The target is a phage regulatory protein from Pasteurellaceae. The site combines a helical face with neighboring strands and loops, and the binder, a 90-residue miniprotein, meets it mainly through its first two helices.

Target sequence: MTIEKRYSLKDLKHLTGTSHAYIYKQIQKGNLAKPEKWGRASRWKESDVNAWLETLDRGLQDNSHLVDSRLTDTQVNINS

Starting binder: SLKDDWAEILDILSDNFNDMAELINSPDPEIPNLFLQFVEAADIGAKTGSVSARAQLKTVNRLIKKVTDKKQLRALKRMRIVVKRIAKKQ

Predicted starting complex, target first:
């Protein structure tokens, strides 16, 4: 059985230097997946946290990790 | 202290995170707005102690009137008790 690492709410706040409200807002925006419920504890899978951190990285929150949108969409940057 | 009381609200939010997070997805947009306003106030209150409990009592009362899920109501009502305690100290 393979067990993926889990992060607590405290871990997420520490990783990003943010607050309870910020984490809730990230879920509202769809940038962060809802956590698993372990009893009353909330836990996020490492894969969900990594995806979230990618959305926060440098504001490049496009849906193409193949980089094709950046190479083809110079109009995205100019004045659009 | 007032900071400790606001921190108790943050603990309740953490202990009930999944149920509280479902408020964000409510089809009534007032619910996530009120909820996030309350959480932000608790974040600030835990750091500074300088948040109006009477204002937040109004916020949590409006949430309680709109929320129907038993688990969500239980958590909100527990936090309201703490807000009332803070209001008495202010």
């Amino acid at each position: 059985m393979t067990i993926e690492k889990r992060y607590s709410l405290k871990d997420l706040k520490h990783l990003t230097g943010t607050s309870h409200a910020y984490i809730y807002k990230q879920i509202q925006k769809g940038n962060l997946a809802k956590p698993e419920k372990w009893g009353r504890a909330s836990r996020w899978k490492e894969s969900d946290v990594n995806a979230w951190l990618e959305t926060l990285d440098r504001g490049l929150q496009d849906n193409s990790h193949l980089v094709d949108s950046r190479l083809t969409d110079t109009q995205v940057n100019i004045n659009s | 202290s007032l900071k400790d009381d606001w921190a108790e609200i943050l603990d309740i939010l953490s202990d009930n995170f999944n149920d509280m997070a479902e408020l964000i997805n409510s089809p009534d947009p007032e619910i996530p707005n009120l909820f996030l306003q309350f959480v932000e106030a608790a974040d600030i209150g835990a750091k500074t102690g300088s948040v109006s409990a009477r204002a937040q009592l109004k916020t949590v009362n409006r949430l309680i009137k709109k929320v129907t899920d038993k688990k969500q109501l239980r958590a909100l009502k527990r936090m309201r008790i703490v807000v009332k305690r803070i209001a008495k100290k202010q």

All structures here, and all verdicts on binding, are computed rather than measured.

The first variant swaps N to L at position 18 and I to V at position 24. N18 hydrogen-bonds to the target's S42 and P35 backbone and lies against K37; I24 meets target Y24 and Q28. With both swaps, predicted binding improves, and this becomes the parent sequence. L18 rests on target P35 and K37, while V24 keeps the old partners. Nonpolar contact may serve position 18 better than hydrogen bonds, though either swap could be responsible.

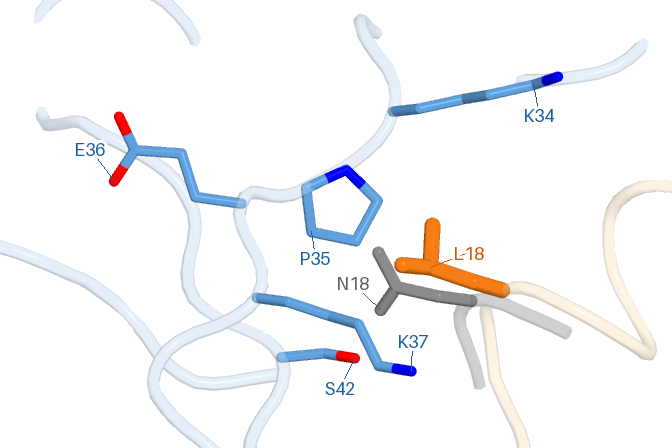
N to L at position 18 near target P35, K37 and S42, with the old side chain gray, the new one orange and target residues blue. Each close-up shows one of several predicted models, with close polar atoms joined by dashes; some don't hold up in repeat predictions, and the text doesn't count them.

Next come S to D at position 14, which hydrogen-bonds to target H20, and Q to M at position 37, which has no steady partner. Computed binding is essentially unaltered, so the parent stays. D14 keeps the bond and also reaches target L9, while M37 remains out of contact.

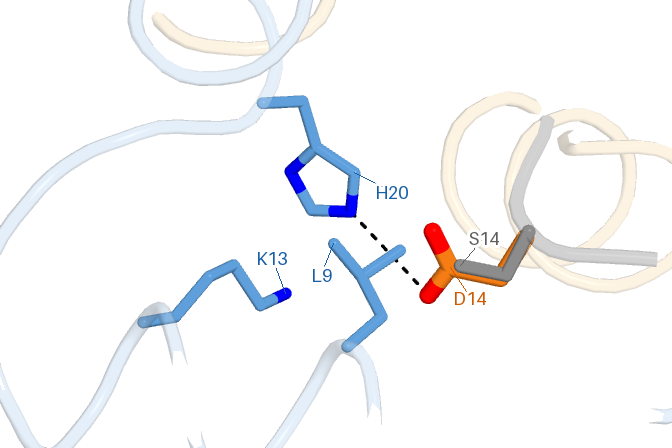
S to D at position 14, beside target L9 and H20.

Another variant takes F to D at position 17, V to P at 24 and F to N at 35. All three old residues touch target Y24, and F17 also nestles among L9, I23, I27, P35 and W44. Versus the parent, it is predicted to bind far worse, with no reliable placement on the target. Burying a charge in that greasy pocket is probably costly, and proline may disrupt the helix.

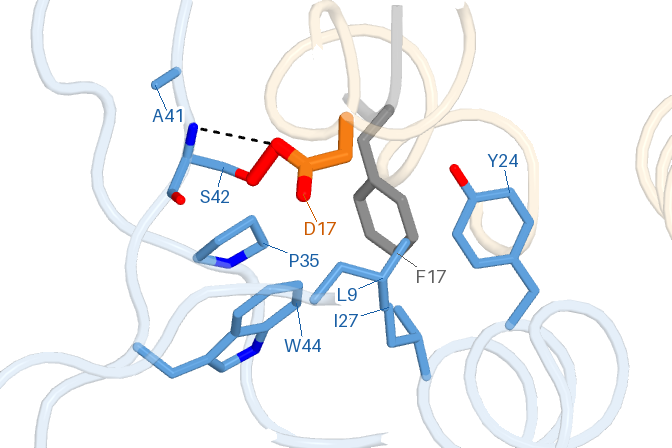
F to D at position 17, among target L9, Y24, P35 and W44.

M to V at position 20 is paired with V to Q at 39. M20 leans on target Y24, and V39 on target H20, A21 and Y24. With this pair, predicted binding weakens sharply and the docking becomes uncertain. Glutamine may be too long and polar for its spot, and valine too short to replace methionine.

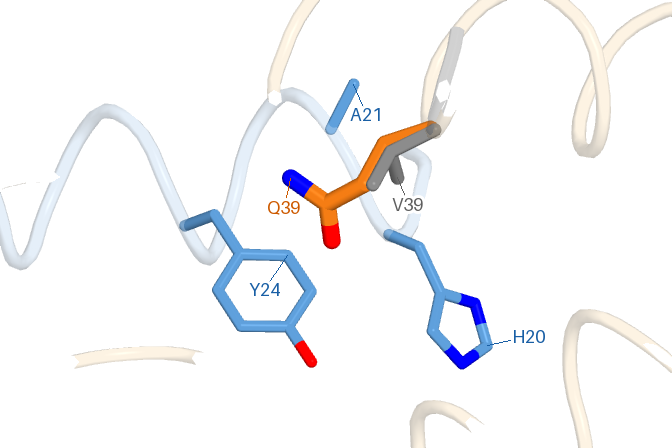
V to Q at position 39 near target H20, A21 and Y24, with the variant laid onto the parent's pose.

Now L goes to I at position 18, against target P35 and K37, and M to A at 20, against target Y24. The computed result is weaker binding. Both keep their partners, but alanine presumably covers less of the tyrosine ring.

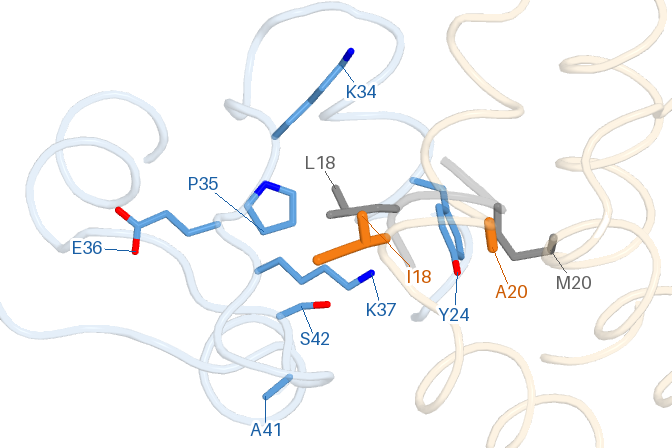
L to I at position 18 and M to A at 20, near target Y24, P35 and K37.

L to I at position 18 returns, alongside F to I at 17, the residue in the pocket by target Y24 and W44. This variant is predicted to bind about as well as the parent, which stays. I17 loses target I23 and I27 but retains L9, Y24, P35 and W44, while I18 adds E36 and S42. The pocket apparently does not require an aromatic ring.

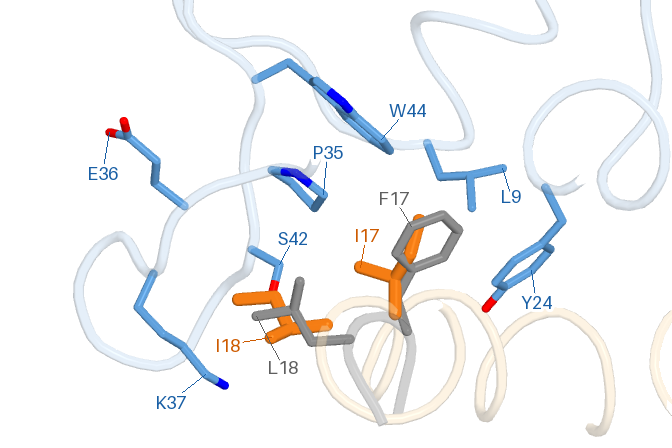
F to I at position 17 and L to I at 18, near target Y24, P35, K37 and W44.

The next swaps are L to K at position 13, S to V at 14 and E to S at 22. The old residues make a backbone hydrogen bond with target Y24, a hydrogen bond with H20 and a salt bridge with K34, respectively. With these swaps, predicted binding drops steeply, leaving no trustworthy pose. Valine cannot make serine's bond and serine cannot form a salt bridge, so the losses may add up.

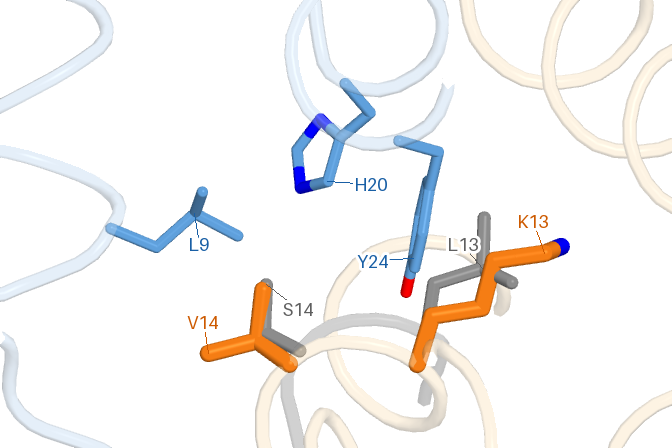
S to V at position 14 and L to K at 13, near target H20 and Y24.

On the second helix, L becomes M at position 36, which grazes target A21, Y24, K25 and Q28, and V becomes I at 39, over target H20, A21 and Y24. Computed binding is weaker. M36 makes fuller contact with target A21, Y24 and K25, and I39 keeps its neighbors, so the contacts don't explain the loss.

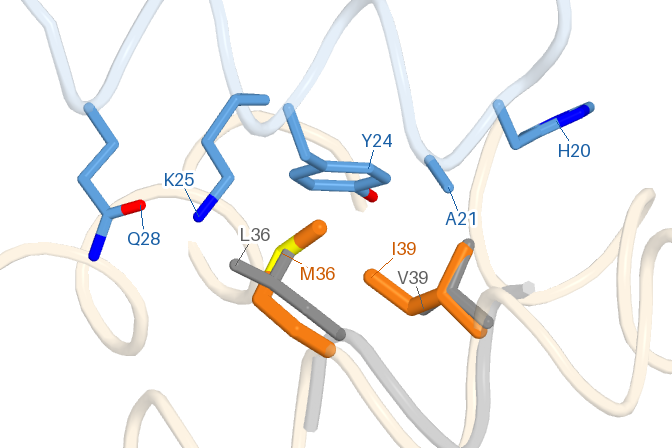
V to I at position 39 and L to M at 36, facing target A21, Y24 and K25.

L to R at position 10, which touches target H20, comes with F to Y at 17, in the pocket. Against the parent, this variant is expected to bind far worse, and no dependable pose emerges. The pocket may resent a hydroxyl, or arginine may be repelled by nearby target lysines.

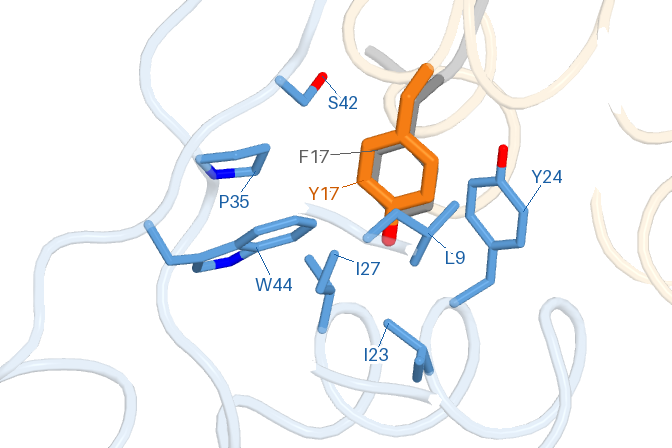
F to Y at position 17, among target L9, Y24 and W44.

F to Y at position 17 appears again, with L to D at 13 and V to T at 39. All three old residues contact target Y24. With this trio, modelled binding weakens greatly. D13 hydrogen-bonds to target H20 and Y24, and Y17 to the Y24 backbone, but binder L10 and S14 lose their bonds to H20. T39 keeps valine's neighbors. The new bonds may not repay the cost of burying polar groups.

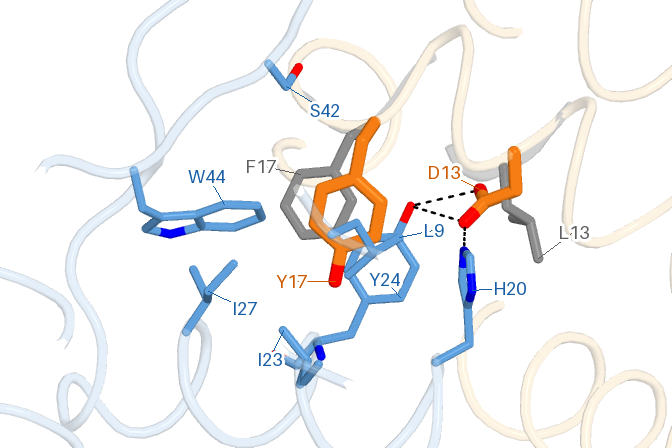
F to Y at position 17 and L to D at 13, near target H20, Y24 and W44.

Next are D to A at position 15, L to F at 18 and F to M at 35. D15 brushes target R40, L18 lies on target P35 and K37, and F35 meets target Y24. The computation gives weaker binding. The partners are unchanged, leaving the cause unclear.

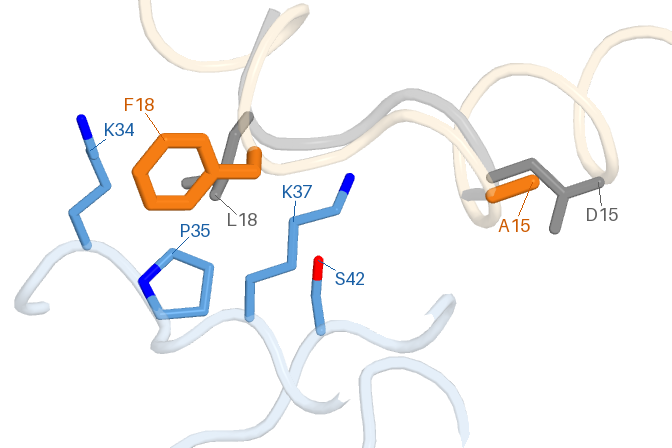
L to F at position 18 and D to A at 15, near target P35 and K37.

Another variant combines S to D at position 14, bonded to target H20; F to L at 17, in the pocket; and A to V at 21, touching target Y24. It is predicted to bind far better and becomes the parent sequence. D14 keeps the bond, L17 meets target Y24, P35, S42 and W44, and V21 extends to target I27, K34 and P35. Since D14 appeared earlier without benefit, a plausible reading is that a smaller residue at 17 and a larger one at 21 fill the surface better together.

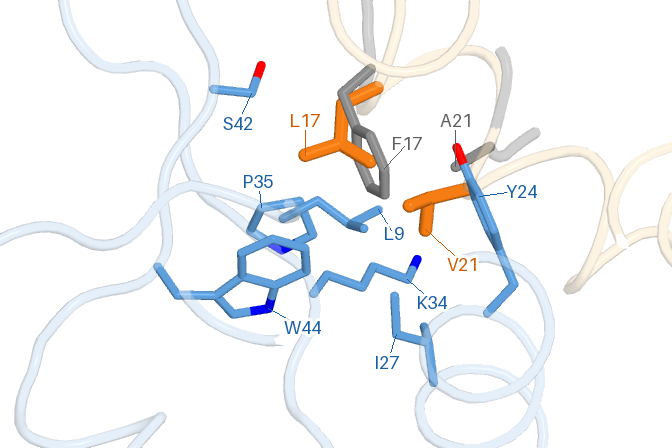
F to L at position 17 and A to V at 21, among target Y24, I27, P35 and W44.

From this parent come L to V at position 10, L to M at 13 and L to K at 18. L10 touches target H20, L13 skims H20 and Y24, and L18 covers target P35, K37 and S42. With these swaps, predicted binding weakens. V10 and M13 change little, but K18 retains only target K37, probably an uncomfortable neighbor for another positive charge.

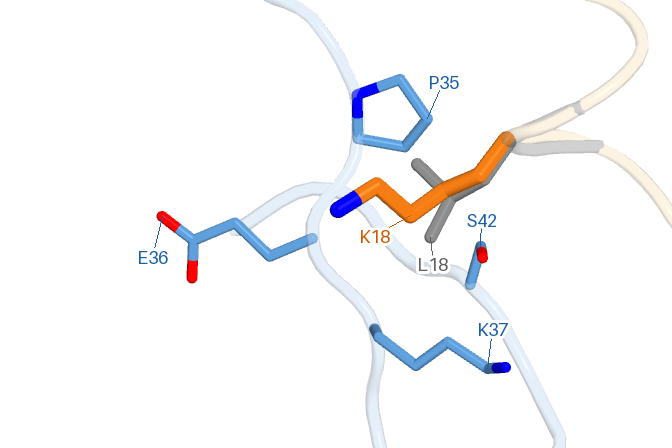
L to K at position 18, beside target P35, K37 and S42.

M to F at position 20 and F to M at 35 exchange two residues that both touch target Y24. Computed binding is much weaker. F20 still reaches the tyrosine, but M35 and binder V21 lose it, and binder E22 loses its salt bridge to target K34. The fit around this ring seems to depend on shape as well as greasiness.

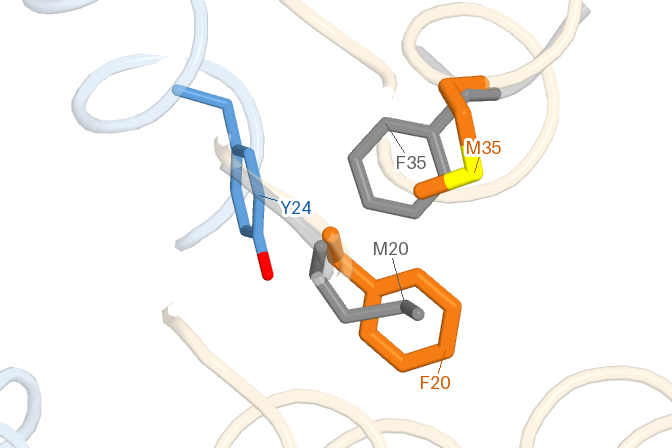
M to F at position 20 and F to M at 35, around target Y24.

Then come L to Y at position 10, against target H20; L to R at 18, over target P35, K37 and S42; and D to N at 43, which hydrogen-bonds to target S19 and the backbone of H20 and A21. Versus the parent, predicted binding is far worse. Y10 still touches H20, but R18 brings positive charge close to K37, and N43 only grazes S19. Both repulsion and the lost bonds may contribute.

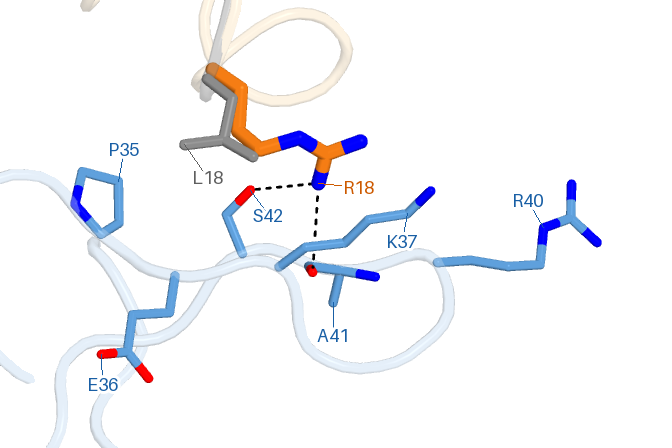
L to R at position 18, near target K37 and S42.

A to S at position 7 and S to R at 50 change residues with no steady target contact. With them, predicted binding holds steady and the parent stays. Neither new side chain engages the target, which likely explains the indifference.

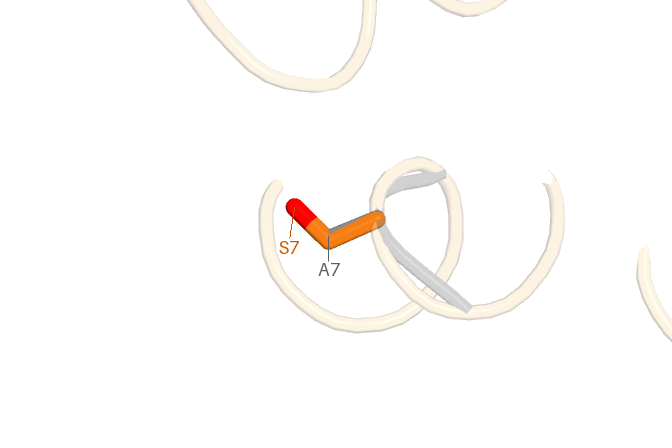
A to S at position 7, with the old binder laid onto the new pose and no target residue close enough to draw.

The best design overall carries S to D at position 14, F to L at 17, N to L at 18, A to V at 21 and I to V at 24. It is predicted to bind far better than the start, with a confidently modelled interface.

Final binder: SLKDDWAEILDILDDNLLDMVELVNSPDPEIPNLFLQFVEAADIGAKTGSVSARAQLKTVNRLIKKVTDKKQLRALKRMRIVVKRIAKKQ

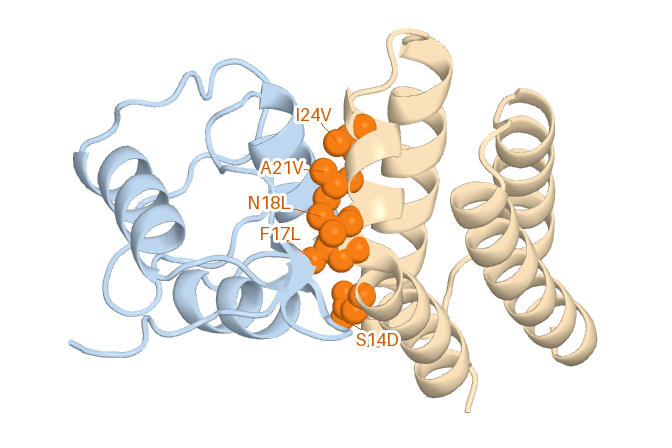
The whole final complex, with the target pale blue, the binder pale orange and side chains that differ from the start as orange spheres.

For this target, the predictions favor a close-fitting nonpolar patch around its Y24 and the adjoining P35 and W44. On the binder, that means leucine at 17 and 18, valine at 21, 24 and 39, methionine at 20 and phenylalanine at 35. Polar contacts line the rim: binder D14 with target H20, D43 with target S19 and the backbone after it, and D11 and E22 with target K10 and K34. The predictions disfavor polar groups at 17 or 39, positive charge at 18, and reshaping 20 or 35. Because the swaps came in groups, these preferences are inferences rather than isolated effects.